# An antibody Fv against the B5 domain of phenylalanine–tRNA ligase

The target, the B5 domain of the phenylalanine–tRNA ligase beta subunit from Corynebacterium efficiens: PTMPSITMPVSRPSELAGVEYSPETVVARLEEVGCTVSVNGDVLTVVPPTWRSDLTMAADLVEEVLRLEGLEAIPT

The starting antibody Fv: VH: QVKLVQSGAEVKKPGASVKVSCKASGYTFTKGFLAWVRQAPGQGLEWIGEIRPRYGSTNYAQKFQGRATMTADTSTSTVYMELSSLRSEDTAVYYCARRVLFDNAMAVWGQGTTVTVSS VL: DIQMTQSPSSLSASVGDRVTITCQASQDINGFLNWYQQKPGKAPKLLIYYASRLESGVPSRFSGSGSGTDYTFTISSLQPEDIATYYCQQDYRYPYTFGGGTKVEIK

Here is the predicted structure of the unmutated complex.
Amino acid sequence: PTMPSITMPVSRPSELAGVEYSPETVVARLEEVGCTVSVNGDVLTVVPPTWRSDLTMAADLVEEVLRLEGLEAIPT
Amino acid sequence: QVKLVQSGAEVKKPGASVKVSCKASGYTFTKGFLAWVRQAPGQGLEWIGEIRPRYGSTNYAQKFQGRATMTADTSTSTVYMELSSLRSEDTAVYYCARRVLFDNAMAVWGQGTTVTVSS
Amino acid sequence: DIQMTQSPSSLSASVGDRVTITCQASQDINGFLNWYQQKPGKAPKLLIYYASRLESGVPSRFSGSGSGTDYTFTISSLQPEDIATYYCQQDYRYPYTFGGGTKVEIK
Repeated sequence: PTMPSITMPVSRPSELAGVEYSPETVVARLEEVGCTVSVNGDVLTVVPPTWRSDLTMAADLVEEVLRLEGLEAIPT
Repeated sequence: QVKLVQSGAEVKKPGASVKVSCKASGYTFTKGFLAWVRQAPGQGLEWIGEIRPRYGSTNYAQKFQGRATMTADTSTSTVYMELSSLRSEDTAVYYCARRVLFDNAMAVWGQGTTVTVSS
Repeated sequence: DIQMTQSPSSLSASVGDRVTITCQASQDINGFLNWYQQKPGKAPKLLIYYASRLESGVPSRFSGSGSGTDYTFTISSLQPEDIATYYCQQDYRYPYTFGGGTKVEIK
């Protein structure tokens, strides 16, 4: 089956999280999840990997960014 | 089937508060957002704000900042919107709504809750 | 806040007519614009999202187009059941504001 294409503003993760993330950070984290990411101006188009059928909307992608950023931000 | 079922009509006096509920079913409650939109008699739609149930995080239109409070109860799959310091211009139908951009799911709106503010 | 200016505020057309409604944003919203239909006494219904994508189950006579600040909603052949008020909404940036609405009536 074809995986859905999710479209969102590049700024959506920052807007929803209330924390500034660079476009580069957002793209990098989504690619780490296994997503294919295209950027056109302020618009991201994201295709999740076939093993992540739970990623169906922009909010799911934002959650992944937040999860990965939170893990690396945890102090020792 | 995805459903949003809202609490019943309310009649309040100026200065009071109202708390409207929106019970979700048919999907994973913590996934996505629930928005609140109101419509005064004979008027257009006005976005109040939204809540992300997973984290309880909210965003409100400036007009409602300080008067609107949205909360989510994941154990009952219910979102609440409380509006304080009511005025006659707050008389409206209040809708909760969920937006799904993909997955063949349709955007889903509650039936609306009529709130009447009169002395 | 991004203001959405919708026109006309009302219109009257015959069954079979092509109906066009416009929506202008006060700043570039990059295609993040939705169209809703609301029939009297009912909750709004999503018809179109991301400017031109038709929601599942929505008849193909409904379409949307546009980019930047200027967006258009079209009913290719007006039907009696299309009597409603139509609203645009941007979801590019909080708060996700609505246009003022366009009431469509059958003449």

## The site

At the start, the heavy chain lay against the target's Asp54, Thr56 and Met57 and a helix bearing Ala59, Asp60 and Glu63. The light chain covered strand residues Thr7 to Pro9 and Val43, and the helix carrying Arg12, Glu15 and Leu16. All structures and outcomes here are a model's predictions, plausible but not checked by experiment.

Antibody residues are labelled heavy or light and numbered sequentially along each chain, not by an antibody scheme. Each round altered the template, the best design up to that point.

## CDR-H2 and the light-chain aromatics

Round 1 changed heavy Ser57 to Leu, in CDR-H2, and the model judged binding more likely. Serine had made no lasting contact, whereas leucine reached target Leu16, plausibly burying nonpolar surface. Elsewhere, heavy Tyr55 settled against target Glu63, and heavy Phe102 and Asn104 gained hydrogen bonds to the target's backbone, while light Tyr94 left Leu16. This design became the template.

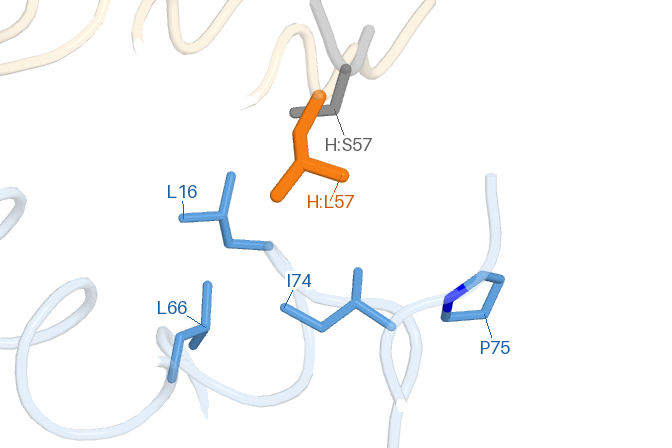
Heavy Ser57 to Leu near target Leu16 and Ile74, with the old side chain gray, the new one orange and the target blue. Dashes in these pictures mark polar contacts in a single prediction; the description keeps to bonds found in a majority of the models.

In round 2, light Phe32 to Trp, in CDR-L1, made binding far less likely by the model. Phenylalanine had rested on target Thr7, Met8, Pro9 and Val43; with tryptophan, the antibody could not be placed reliably. The larger ring may not have fitted this patch. The template was kept.

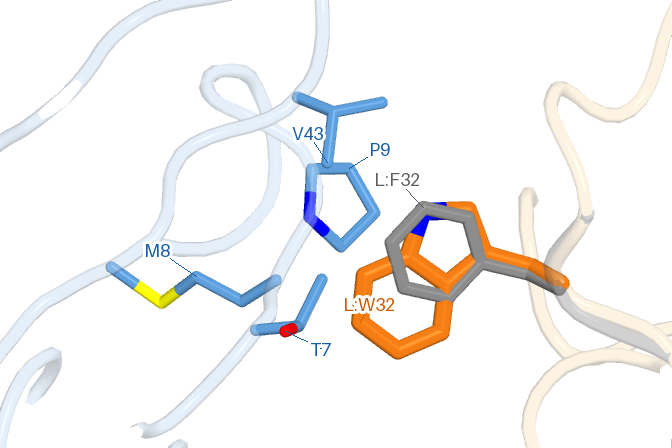
Light Phe32 to Trp, overlaid on the template's pose, with target Thr7, Met8, Pro9 and Val43.

Round 3 took heavy Arg54 to Lys, in CDR-H2, and left the predicted likelihood of binding about the same. Lysine reproduced arginine's packing and salt bridge with target Glu63, suggesting that either long, positive side chain could serve. Arginine stayed.

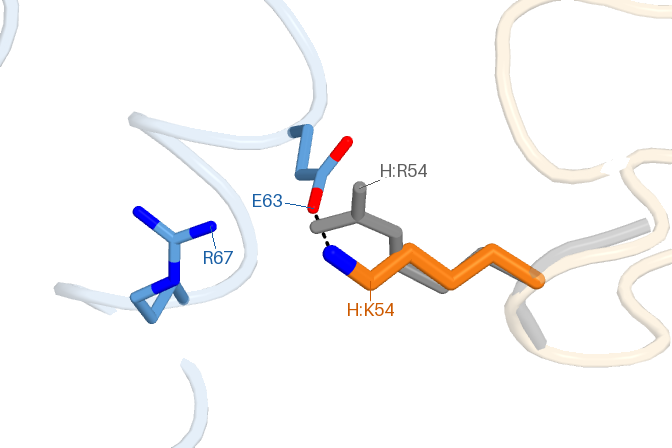
Heavy Arg54 to Lys beside target Glu63 and Arg67.

Round 4 combined light Tyr50 to Asp, in CDR-L2, with light Tyr92 to Arg, in CDR-L3. By the model, this variant was far less likely to bind. Light Tyr50 had leaned on target Thr7, while light Tyr92 had covered target Pro9 and hydrogen-bonded to Asp42. No dependable pose remained. Charges may have been poor replacements for rings on this surface, but the two effects could not be separated. Both were discarded.

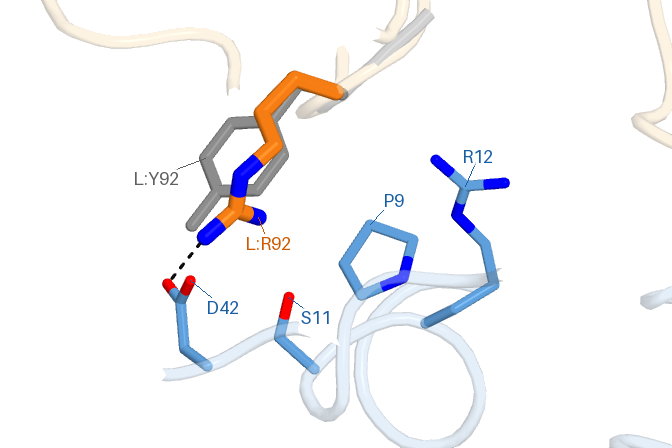
Light Tyr92 to Arg with target Pro9, Ser11, Arg12 and Asp42.

Heavy Gly32 to Glu, in CDR-H1, and light Phe32 to Leu came together in round 5, and the modelled chance of binding fell sharply. The glycine had only grazed target Met57 and Ala59, and the variant's position was too uncertain to assign contacts. Glutamate may have been crowded there, or leucine may have covered the target's Pro9 patch poorly. Neither was retained.

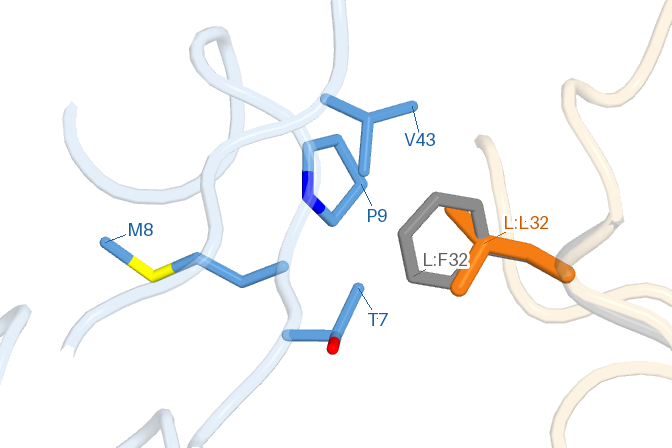
Light Phe32 to Leu, overlaid on the template's pose, with target Thr7, Met8, Pro9 and Val43.

## The CDR3 loops

Round 6 paired heavy Phe102 to Asn, in CDR-H3, with light Tyr50 to Gln. The model found binding about as likely as before. The phenylalanine had packed against target Pro4 and Thr56, with a backbone hydrogen bond to the latter; asparagine only brushed that region. Glutamine replaced tyrosine's packing on target Thr7 with a hydrogen bond, while heavy Asn104 and light Tyr92 lost theirs. Both rings seemed dispensable, although opposing effects could have cancelled. The template stood.

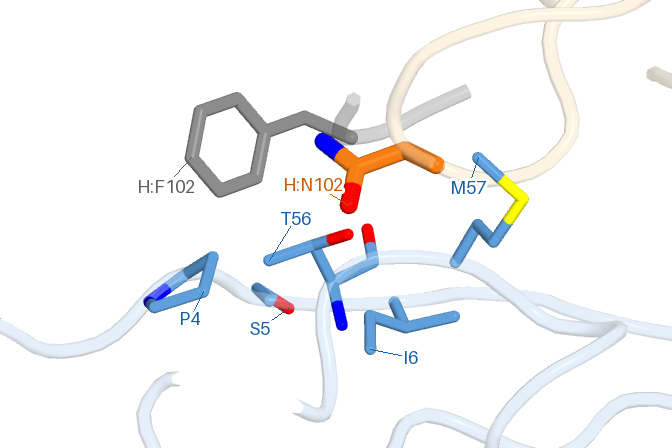
Heavy Phe102 to Asn beside target Pro4, Ser5, Ile6, Thr56 and Met57.

With light Tyr94 to Lys, in CDR-L3, round 7 gave a design the model rated less likely to bind. Lysine kept the packing and backbone hydrogen bond with target Glu15 but formed no salt bridge. Heavy Asn59 gained a hydrogen bond to the target's backbone, while heavy Phe102 and Asn104 lost theirs. The ring may have helped seat the antibody as a whole, and it was kept.

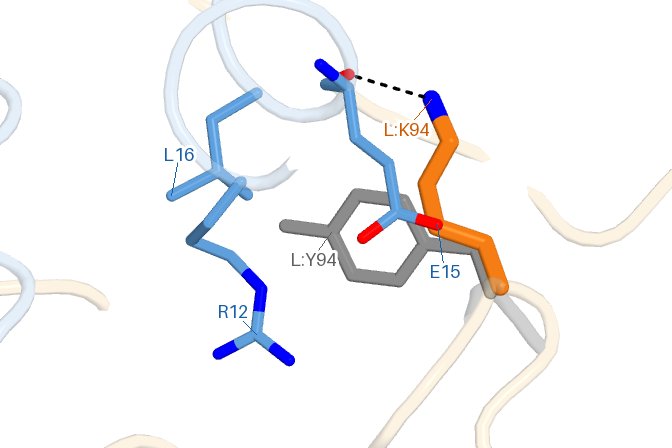
Light Tyr94 to Lys with target Arg12, Glu15 and Leu16.

## CDR-H2 and Glu63

Round 8 changed heavy Arg52 to Pro, in CDR-H2, and the model rated binding far more likely. Arginine had lain on target Ala59 and formed a salt bridge with Glu63; proline packed against target Leu16 instead. Heavy Arg54 also lost its packing on Glu63, and heavy Tyr55 and Asn104 lost hydrogen bonds. The contacts alone did not explain so large a gain. Proline may have stiffened the loop or removed a charge awkwardly close to nonpolar surface. It entered the template.

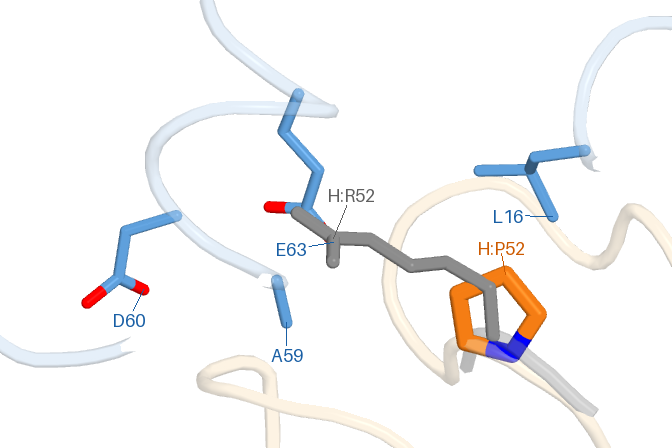
Heavy Arg52 to Pro among target Leu16, Ala59, Asp60 and Glu63.

Heavy Tyr55 to Arg, in the same loop, lowered the predicted likelihood of binding in round 9. Arginine preserved tyrosine's packing on target Glu63 and Leu71 and added a salt bridge to Glu63. However, heavy Pro52 came away from target Leu16, and heavy Lys31 from target Met57. The new ion pair apparently did not repay the lost packing, so tyrosine remained.

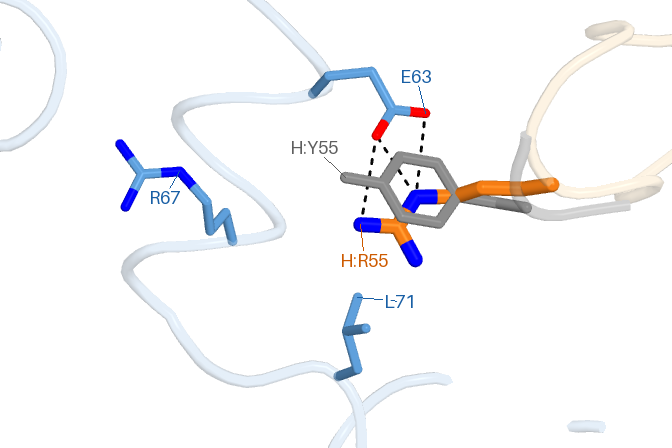
Heavy Tyr55 to Arg beside target Glu63, Arg67 and Leu71.

## Aromatic positions in both chains

In round 10, light Tyr92 to Phe made no appreciable difference to the modelled chance of binding. The ring still covered target Pro9 and now packed against Asp42 instead of hydrogen-bonding to it. The hydroxyl therefore seemed to contribute little. The template was unchanged.

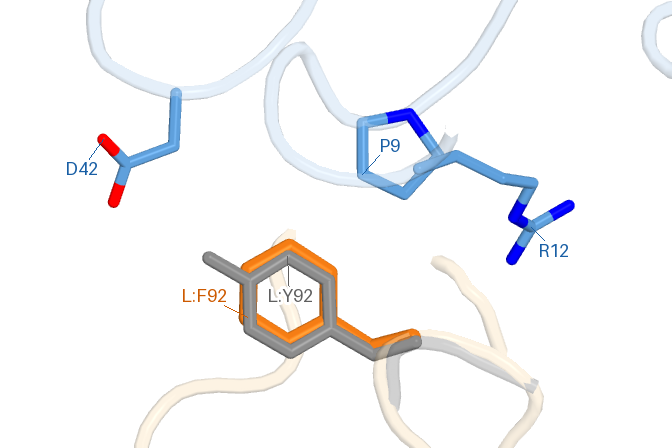
Light Tyr92 to Phe with target Pro9, Arg12 and Asp42.

Round 11 joined heavy Phe33 to Leu, in CDR-H1, with heavy Phe102 to Asn, and the design was more likely to bind, by the model. Heavy Leu33 kept the contact with target Ala59 but gave up Leu16, as did heavy Leu57. Heavy Asn102 packed on target Ile6, replacing phenylalanine's contact with Pro4 and backbone bond to Thr56. Smaller side chains may have let the loops settle more comfortably, though neither substitution could be credited alone. Both were carried forward.

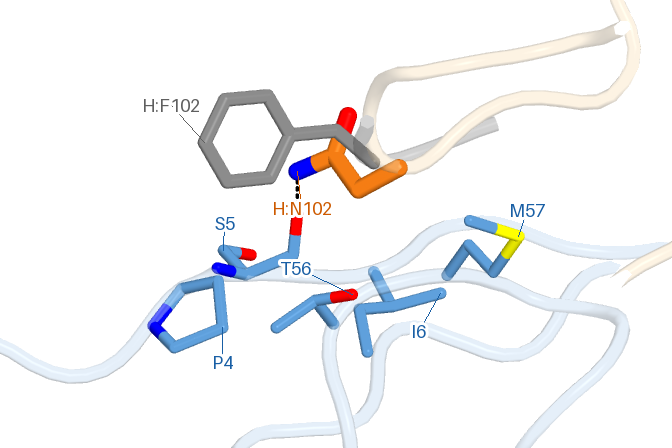
Heavy Phe102 to Asn with target Pro4, Ser5, Ile6, Thr56 and Met57.

Round 12 tested heavy Tyr55 to Arg on this new template. Binding was again predicted to be less likely. Tyrosine had hydrogen-bonded to target Glu63 and packed on it and Leu71; arginine lay against target Glu63, Leu66 and Arg67, with no salt bridge. Heavy Leu57 shifted from target Ile74 to Ala17, and heavy Lys31 and Asn59 lost contacts. Both attempts suggested that a ring suited this partly nonpolar spot better than a flexible cation. Tyrosine stayed.

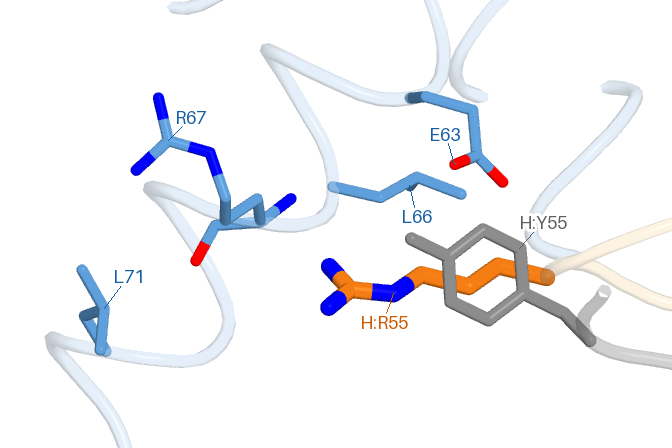
Heavy Tyr55 to Arg among target Glu63, Leu66, Arg67 and Leu71.

## CDR-H3 and the strand around Thr7

Heavy Leu101 to Phe, in CDR-H3, left the design about equally likely to bind in the model's assessment of round 13. Leucine had skimmed target Met57, and phenylalanine merely skimmed Thr56 and Met57. The extra bulk seemingly found nothing to fill, and it was not adopted.

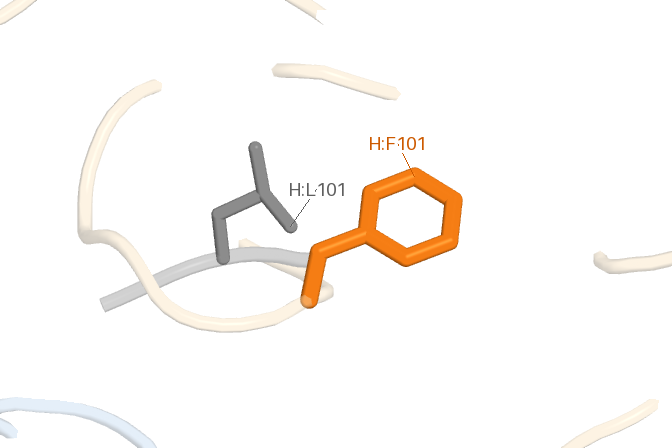
Heavy Leu101 to Phe, with no target residue near enough to be drawn.

Round 14 made two CDR-H3 substitutions, heavy Arg98 to Met and heavy Asn102 to Phe, and the computed chance of binding declined. Methionine lost arginine's faint contact with target Met57. Phenylalanine traded target Ile6 for Pro4 and the backbone bond to Thr56, while heavy Lys31 left target Met57 and heavy Asn59 lost its hydrogen bond. The result was consistent with a preference for heavy Asn102, but the arginine might equally have supported the loop. Both substitutions were dropped.

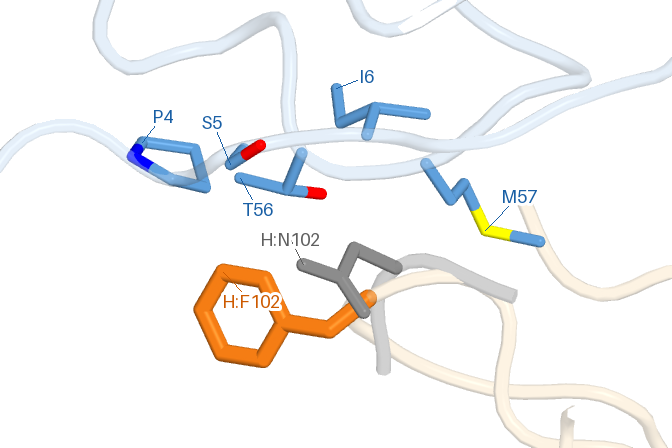
Heavy Asn102 to Phe beside target Pro4, Ser5, Ile6, Thr56 and Met57.

Round 15 coupled light Phe32 to Leu with light Arg53 to Leu, in CDR-L2. The model considered the result far less likely to bind. Light Leu32 touched only target Pro9, giving up Thr7, Met8 and Val43, and light Leu53 lost arginine's hydrogen bond to target Thr7. New contacts from light Asn30 and Tyr92 to target Asp42 evidently did not compensate. A weakened hold on the strand was the likely cause, though each substitution's share was unknown. The template was retained.

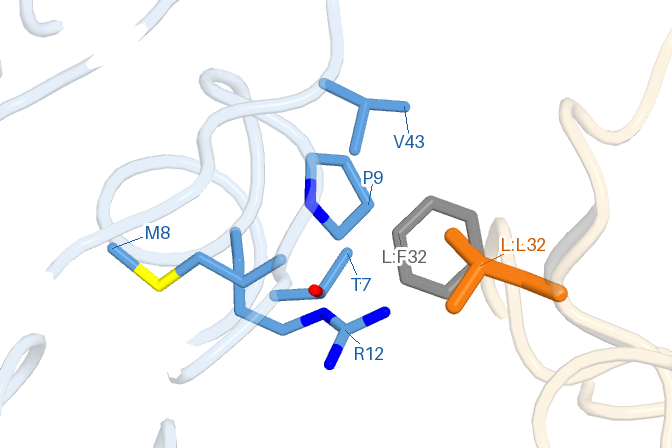
Light Phe32 to Leu with target Thr7, Met8, Pro9, Arg12 and Val43.

## What the target asks of a binder

The best design came from round 11 and carried heavy Phe33 to Leu, Arg52 to Pro, Ser57 to Leu and Phe102 to Asn. Its interface was confidently modelled, and it was predicted to be far more likely to bind than the starting Fv.

Its sequence: VH: QVKLVQSGAEVKKPGASVKVSCKASGYTFTKGLLAWVRQAPGQGLEWIGEIPPRYGLTNYAQKFQGRATMTADTSTSTVYMELSSLRSEDTAVYYCARRVLNDNAMAVWGQGTTVTVSS VL: DIQMTQSPSSLSASVGDRVTITCQASQDINGFLNWYQQKPGKAPKLLIYYASRLESGVPSRFSGSGSGTDYTFTISSLQPEDIATYYCQQDYRYPYTFGGGTKVEIK

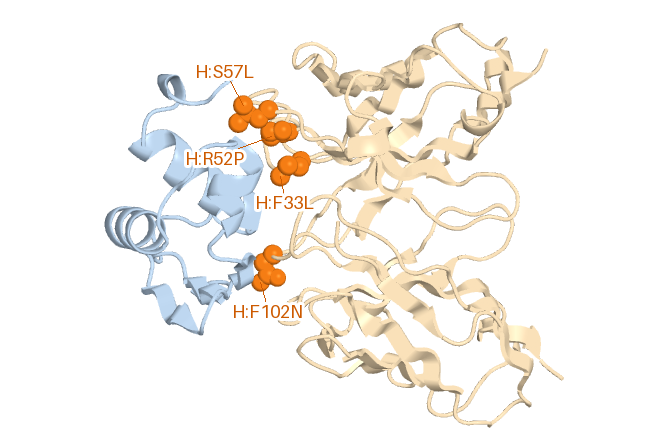
The final complex, with the target pale blue, the antibody pale orange and the substituted side chains as orange spheres.

On the light chain, the predictions favored Phe32 over the target's Thr7–Pro9 strand and Val43, either Tyr or Phe at 92 over target Pro9, and Tyr94 against target Glu15. On the heavy chain, they favored Pro52 against target Leu16, nonpolar Leu57 near target Ile74, and Tyr55 across target Glu63 and Leu71. Heavy position 54 accepted Arg or Lys opposite Glu63, and the smaller heavy Leu33 and Asn102 were favored as a pair.

Heavy Lys31, bonded to target Asp54, Thr56 and Asp60, and light Tyr96, bonded to target Arg12 and Glu15, also carried the modelled interface, but neither was varied.

The predictions argued against resizing light Phe32, although only its enlargement was tested alone. They also disfavored trading interface tyrosines for charged residues, even where an acidic partner lay within reach.